Biochemist: The target is a bacterial DUF5615 domain-containing protein: MKFIVDAQLPPALAEWLGGQGHDAVHAMNSVGVHAPDSAVWDAAKREDRVIVTKDRDFAVWASARRAGPQVVWLRLGNATTHSLLAWLEPRWPSILALLLEETRLVEVRA

The starting binder is a nanobody: QVQLQESGGGLVQPGGSLRLSCAASGFTFSDSLMSWVRQAPGEGREWVSDILSNGSRAFYADSVKGRFTIARDNVKNTLYLLMDSLKSDDTAVYYCARYSKHTVTLDESDYHWGQGTQVTVSS

Folding the sequences together gives this model.
């Protein structure tokens, strides 16, 4: 699948998704780290990418709209890159299954 | 309204096999992602396996990969878990579970749950 990782998440997450066989970009290598949320949304829609984010605004947008990018909302507090990936790895198969079912928003709580 | 009824659990020796079934009603089974989740004594619920609504792909926890097989029959509205090479660590109550498609919280129950079926692996 194709992903865009929001600027608040580490670039290593995009690399990890690539290691899982996905086409993942970090926002710094797409729209830039200072881009507004609307620019990330529009790029994801244009490129058919799922947004991976910690930002509630994307979750609200995904819930409110019938069309647009799918969103994975990671509700993890302050964490190192290592802790984030260790937390995400066992959850990833279920997240991927839900995305393949065309689920609009997958909220993942710590 | 949504009803899930698990069966096929029991007592089995290590290395043994079991087949679990889940009869589903009260929703469009063929449109639903279906899951098996288990709970060992004194522990939280542990995800075991998912299967896509059309049966085209299945996903497994690392602890069961290569030993368990999830399957579905969309004509009979039945979910299965075929368990081989059973270990004592597989002792748990096994639940059939259903996700909603639109918005899902993995840590909050958008699940509908069955009553569960006990699997005990003991010599």
């Amino acid at each position: 699948m194709k992903f865009i990782v929001d600027a608040q998440l580490p670039p290593a997450l995009a690399e990890w998704l690539g290691g899982q066989g996905h086409d993942a970009v970090h926002a710094m290598n797409s729209v830039g780290v200072h881009a507004p949320d609307s620019a990330v949304w529009d790029a994801a829609k244009r490129e058919d990418r799922v947004i991976v984010t910690k930002d509630r605004d994307f979750a609200v947008w995904a819930s409110a709209r019938r069309a647009g990018p799918q969103v994975v909302w990671l509700r993890l507090g302050n964490a190192t890159t290592h802790s984030l990936l260790a937390w995400l790895e066992p959850r990833w198969p279920s997240i991927l299954a839900l995305l393949l079912e065309e689920t609009r928003l997958v909220e993942v709580r710590a | 309204q949504v009803q899930l009824q698990e069966s096929g659990g029991g007592l089995v020796q290590p290395g043994g096999s079991l087949r679990l079934s889940c009869a589903a009603s009260g929703f469009t089974f063929s449109d639903s992602l279906m899951s098996w989740v288990r709970q060992a004594p004194g522990e939280g619920r542990e995800w075991v396996s998912d299967i896509l609504s059309n049966g085209s792909r299945a996903f497994y926890a690392d602890s069961v990969k290569g030993r368990f097989t999830i399957a579905r029959d969309n004509v009979k509205n039945t979910l299965y878990l075929l368990m081989d090479s059973l270990k004592s660590d597989d002792t748990a109550v096994y639940y059939c579970a259903r996700y909603s498609k639109h918005t899902v919280t993995l840590d909050e129950s958008d699940y509908h749950w069955g009553q569960g079926t006990q699997v005990t692996v003991s010599s």

Where do they meet?

Structural biologist: Numbering sequentially along each chain, binder L33, L52 and F59 cover the target helix spanning P93 to E101. Binder W47 and D50 hydrogen-bond to target S94, and the CDR3 backbone pairs with the target strand around L105 and E107. All structures and binding outcomes here are computed, not measured.

Biochemist: Would you keep or drop a variant with binder replacements L33F, L52N and E108D?

Structural biologist: Drop it; predicted binding suffers badly. L33 in CDR1 and L52 in CDR2 rest against target A97 and E101, while binder E108 has no stable contact. The variant cannot be placed reliably. Disturbed helix packing is plausible, but no replacement is isolated.

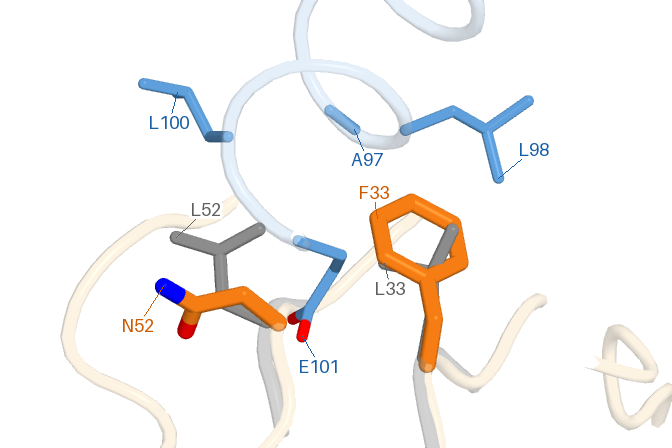
L33F and L52N overlaid on the parent pose near target A97, L98, L100 and E101, with old side chains gray, new ones orange and target residues blue. Each close-up shows one of several predicted models, with close polar atoms joined by dashes; only those that persist from model to model count as bonds in the text.

Biochemist: What is the net effect of S32Y with H102D?

Structural biologist: A predicted gain, making this the parent sequence. Binder position 32 has no lasting contact either way. In CDR3, D102 keeps histidine's backbone hydrogen bond to target R104 and adds target L105, while binder K101 loses its bond to target T103. Longer strand pairing may help, though either replacement could be responsible.

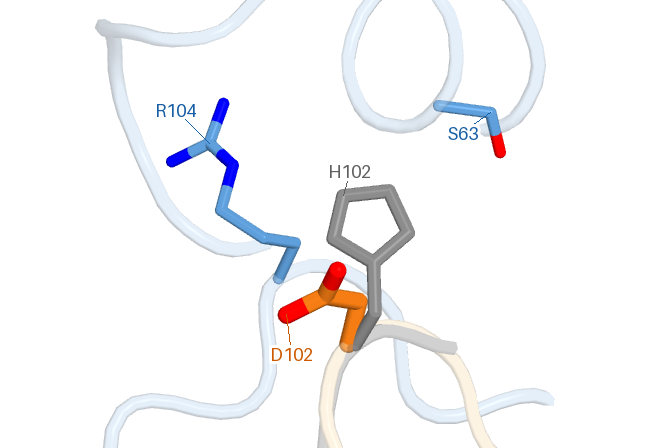
H102D beside target S63 and R104.

Biochemist: Briefly, what is the expected effect of R57F?

Structural biologist: It is expected to diminish binding greatly. R57 in CDR2 leans on target L100, and with phenylalanine no dependable pose emerges. A rigid ring may be a poor substitute for a flexible, charged chain here.

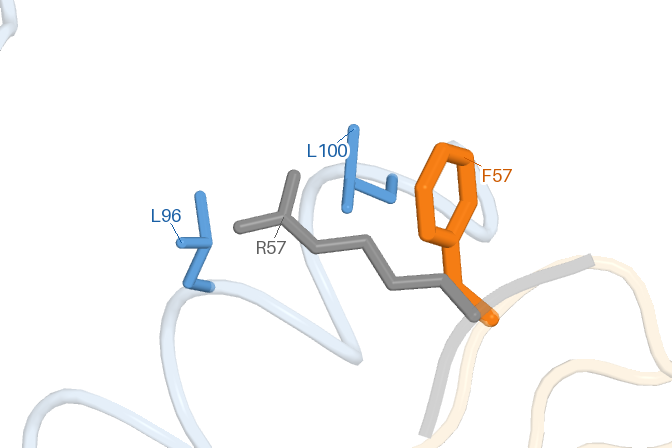
R57F beside target L96 and L100.

Biochemist: Should I expect F59S to leave binding intact, or change it?

Structural biologist: Change it, for the worse, in the prediction. The CDR2 ring covers target P93, L96 and A97, whereas serine only grazes P93, probably leaving that hydrophobic patch exposed.

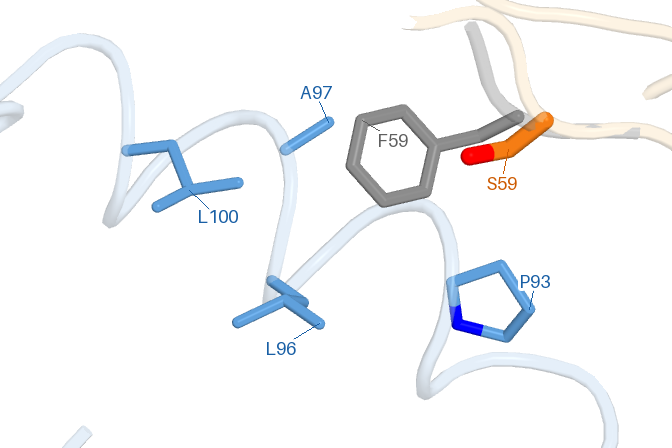
F59S beside target P93, L96, A97 and L100.

Biochemist: Suppose someone swaps in L52V and V104T. Is that an upgrade?

Structural biologist: No, a steep predicted downgrade, without a trustworthy pose. Binder L52 contacts target A97, L100 and E101, and binder V104 meets target L98 while pairing with the strand. Shortening the former or making the latter polar could spoil the packing.

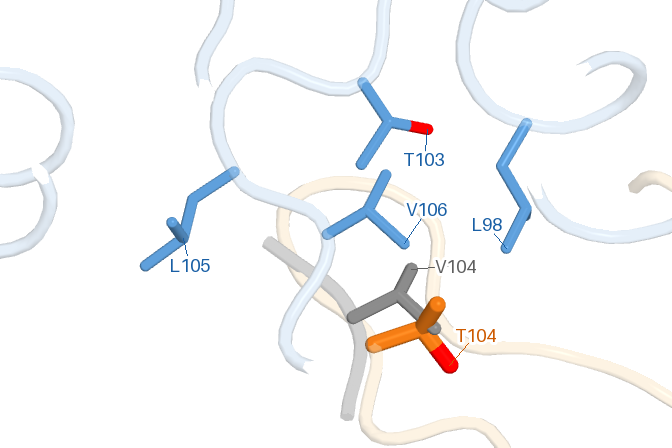
V104T among target L98, T103, L105 and V106.

Biochemist: Keep or drop S53D with T105R?

Structural biologist: Drop it; modelled binding suffers heavily, and its placement is uncertain. Binder S53 hydrogen-bonds to target E101, and binder T105 to target E107. Aspartate might repel E101, or arginine might crowd the strand.

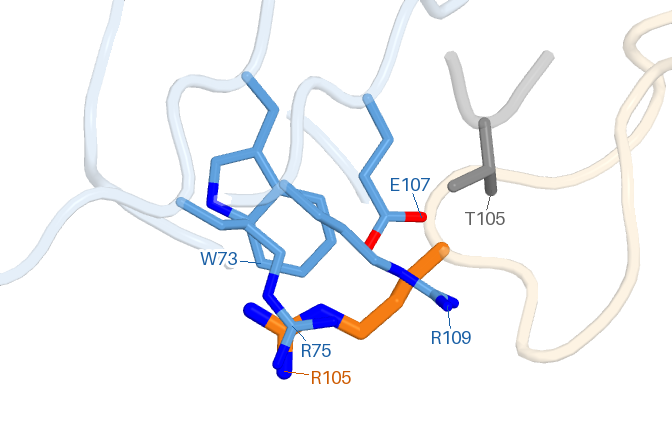
T105R overlaid on the parent pose near target W73, R75, E107 and R109.

Biochemist: What is the net effect of L33R, L52M and D102T?

Structural biologist: A large predicted loss. The parent's leucines cover the helix and its D102 pairs with the strand, but the variant has no reliable pose. A charge against target A97 and L98 is one possible cause.

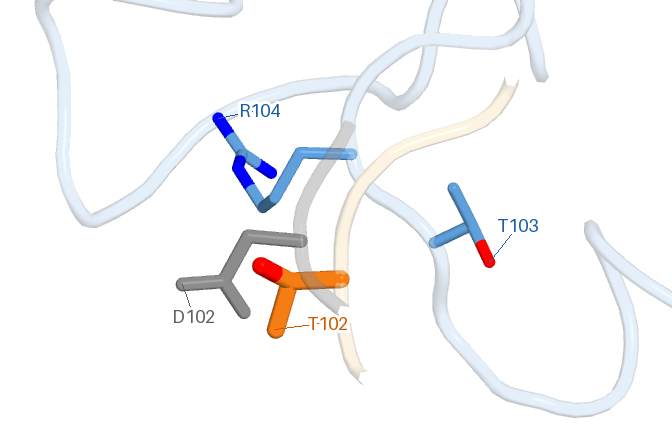
D102T overlaid on the parent pose near target T103 and R104.

Biochemist: What should K101Y do?

Structural biologist: It is expected to weaken binding sharply. This CDR3 lysine only brushes target T103, and tyrosine finds no steady partner, so the contacts don't explain it.

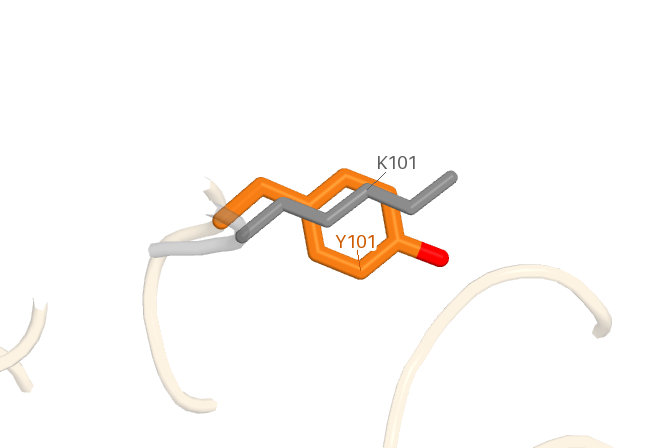
K101Y, with no target residue close enough to draw.

Biochemist: Does K101D leave binding intact, or change it?

Structural biologist: It changes predicted binding, much for the worse, and no credible pose remains. Since tyrosine also fares poorly, lysine's positive charge or its influence on loop shape may matter despite its marginal contact.

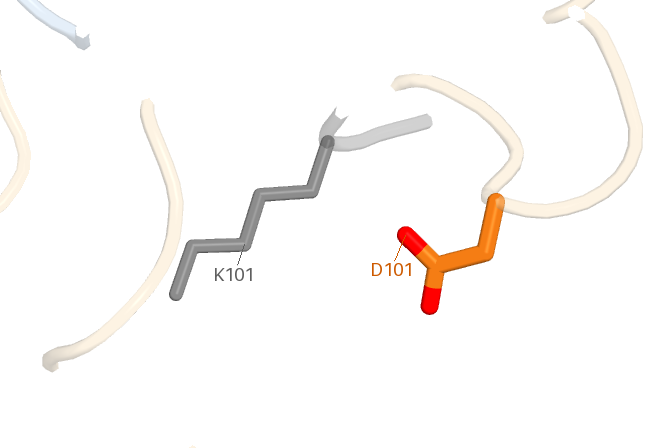
K101D overlaid on the parent pose, with no target residue close enough to draw.

Biochemist: Would L33F, L52A and T105V be an upgrade?

Structural biologist: No, a severe predicted downgrade, with no convincing pose. The helix-facing leucines become larger and smaller respectively, and valine lacks the hydroxyl for bonding to target E107. This step cannot separate those effects.

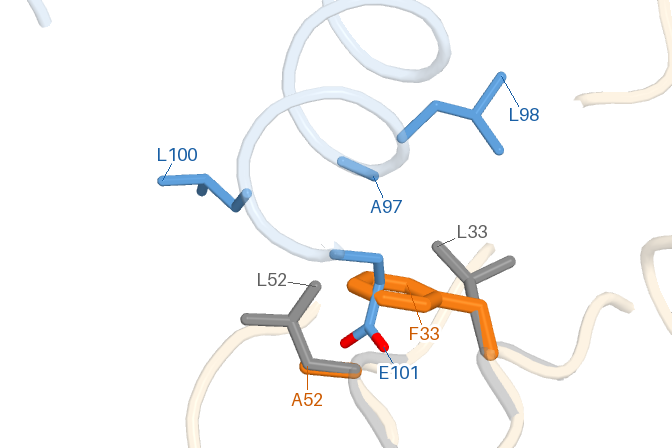
L33F and L52A overlaid on the parent pose near target A97, L98, L100 and E101.

Biochemist: Would you keep F59L with L106R?

Structural biologist: Drop it; predicted binding falls steeply and the pose is unresolved. Binder L106 nestles against target S94, I95 and V108, where burying a charge is probably costly. Losing the ring over target P93 may contribute.

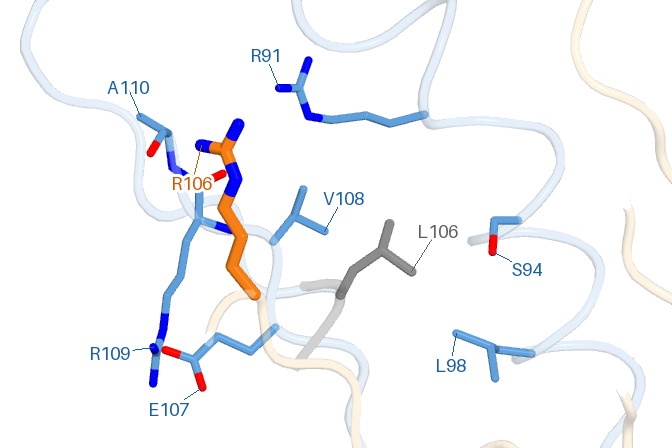
L106R overlaid on the parent pose near target R91, S94, L98 and V108.

Biochemist: What is the net effect of Y99R?

Structural biologist: A predicted gain, giving a new parent sequence. Arginine in CDR3 lies against target L98 as tyrosine does, while binder L33 loses touch with L98. Those contacts don't account for the improvement.

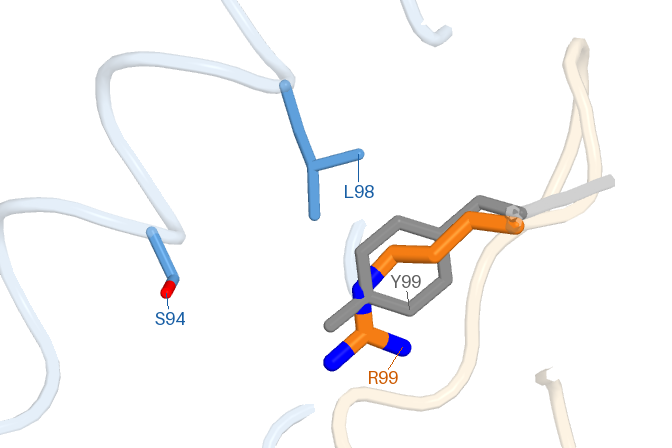
Y99R beside target S94 and L98.

Biochemist: What do you expect from D31N, S53G and T103N?

Structural biologist: Greatly diminished binding is predicted. Binder position 31 still skims target E101, and binder N103 keeps contact with target L105 while adding a hydrogen bond to target S63. Binder L33 regains target L98 and adds a backbone bond to E101. Glycine, however, retains only the backbone bond to E101, so losing serine's hydroxyl may outweigh those additions.

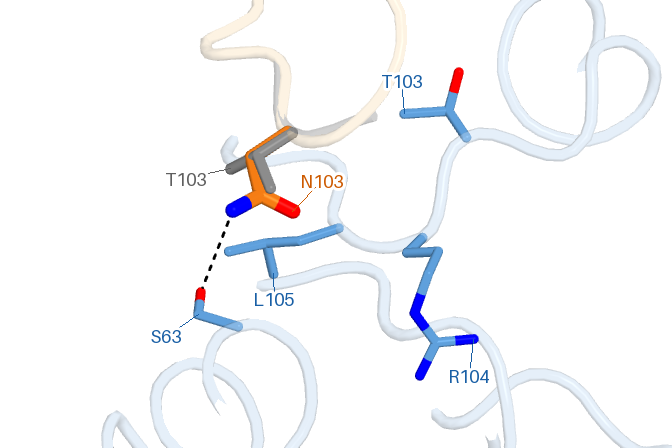
T103N beside target S63, T103, R104 and L105.

Biochemist: Do L52K and T103I leave binding intact?

Structural biologist: No, modelled binding becomes far worse, without a dependable pose. Binder T103 contacts target L105, which should suit isoleucine. I suspect the lysine, which puts a charge where leucine covers target A97 and L100.

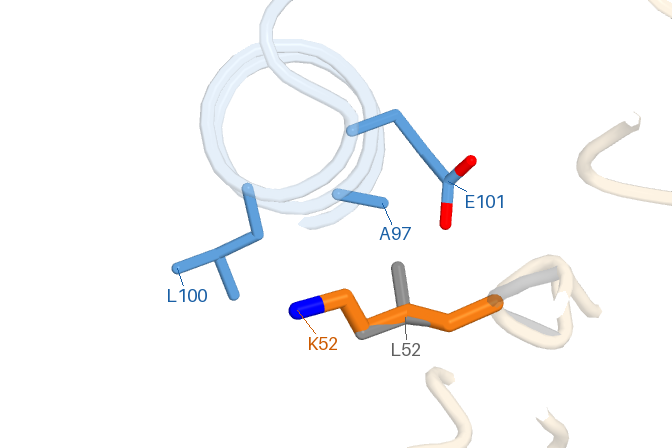
L52K overlaid on the parent pose near target A97, L100 and E101.

Biochemist: Suppose D102E and T105V go in. An upgrade?

Structural biologist: More of a wash in the prediction, so the parent sequence stays. Binder E102 preserves the backbone pairing but loses the salt bridge D102 makes to target R65 in this parent. Valine still contacts target E107 and R109, without threonine's hydrogen bond. Neither lost interaction appears essential.

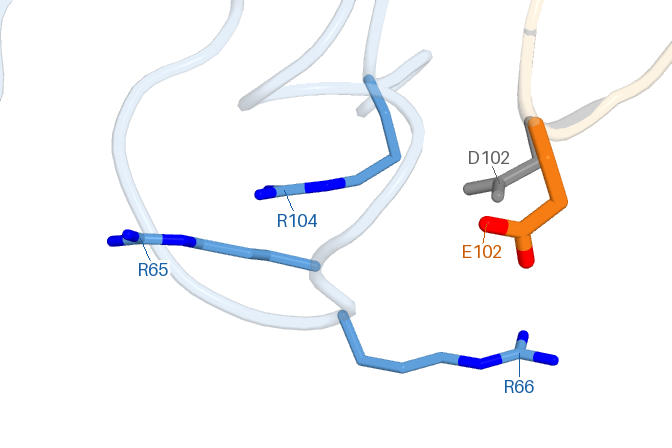
D102E beside target R65, R66 and R104.

Biochemist: Keep or drop S53R?

Structural biologist: Drop it; predicted binding suffers greatly. Serine hydrogen-bonds to target E101, and arginine even forms a salt bridge there, but binder D107 loses its bridge to target R109. The extra bulk may shift the wider interface.

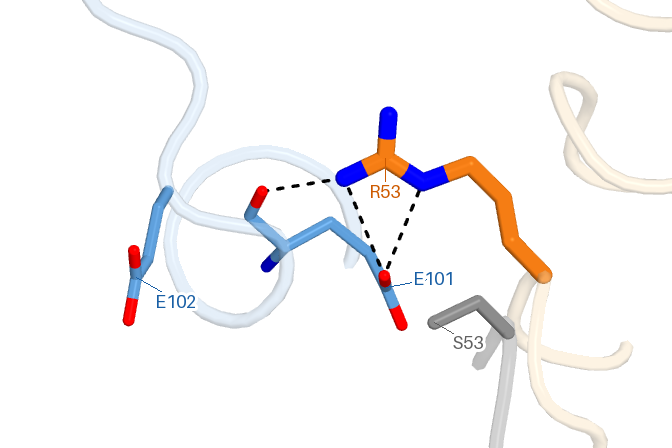
S53R beside target E101 and E102.

Biochemist: What is the net effect of R99W, D102Y and L106F?

Structural biologist: A large computed loss. Tryptophan keeps target L98 and adds S94, but tyrosine loses the backbone bonds to target R104 and L105. Phenylalanine trades target I95 for R91 and loses the backbone bond to E107. Binder V104 and T105 also shed packing, suggesting that the rings together pry the strands apart.

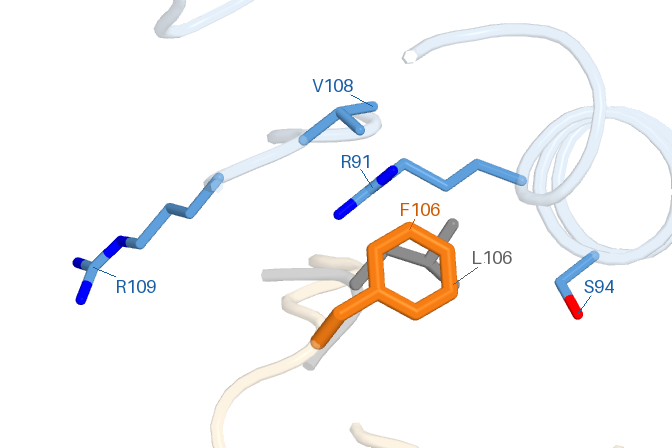
L106F near target R91, S94, V108 and R109, with the old binder overlaid on the new pose.

Biochemist: What is the expected effect of S100N?

Structural biologist: Essentially none is expected, and it isn't carried forward. Neither side chain at this CDR3 position engages the target consistently.

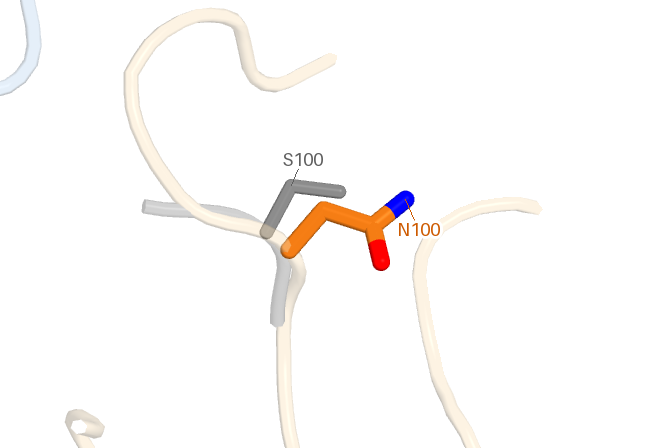
S100N, with no target residue close enough to draw.

Biochemist: Should D31E, T103I and D110G leave binding intact, or change it?

Structural biologist: Change it, for the better, by prediction, and all are kept. Binder E31 gives up a faint contact with target E101, and binder position 110 remains unengaged. Where threonine meets just target L105, isoleucine also reaches target S63 and R104, and binder L33 regains target L98. Broader packing may explain the gain, though the replacements aren't separated.

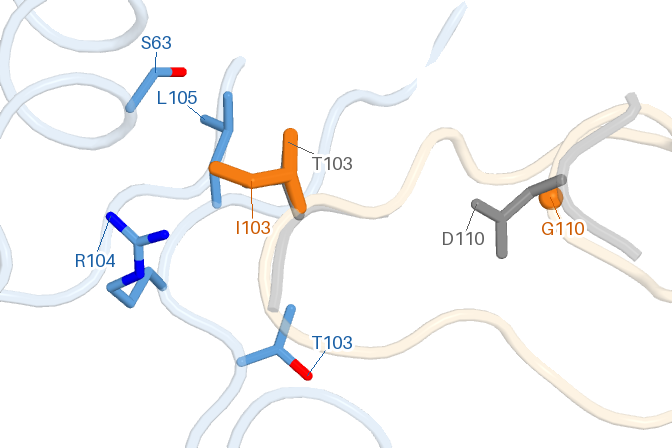
T103I and D110G, with target S63, T103, R104 and L105.

Biochemist: Which design comes out best overall?

Structural biologist: The one carrying D31E, S32Y, Y99R, H102D, T103I and D110G: QVQLQESGGGLVQPGGSLRLSCAASGFTFSEYLMSWVRQAPGEGREWVSDILSNGSRAFYADSVKGRFTIARDNVKNTLYLLMDSLKSDDTAVYYCARRSKDIVTLDESGYHWGQGTQVTVSS

Its interface is confidently modelled, and its predicted binding is far better than the starting design's.

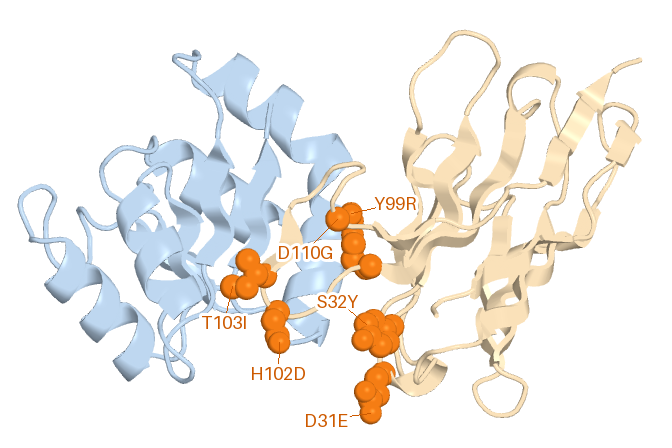
The final complex, with the target pale blue, the binder pale orange and side chains differing from the start as orange spheres.

Biochemist: What does this target want from a binder?

Structural biologist: The predictions favor hydrophobic cover for its helix from binder L33, L52 and F59, though the leucines are only ever replaced alongside other residues. They favor a small hydrogen-bonding serine at binder 53, and retaining binder R57, R99 and K101. Binder W47 and D50 bond to target S94 but are never varied.

Along the strand, they favor intact backbone pairing through binder 102, 104 and 106, with an acidic residue at 102 and aliphatic I103, V104 and L106. Binder 105 appears to accept threonine or valine, and binder D107 pairs with target R109. They argue against charges on the hydrophobic patches, bulk at binder 53, and loading CDR3 with aromatic rings.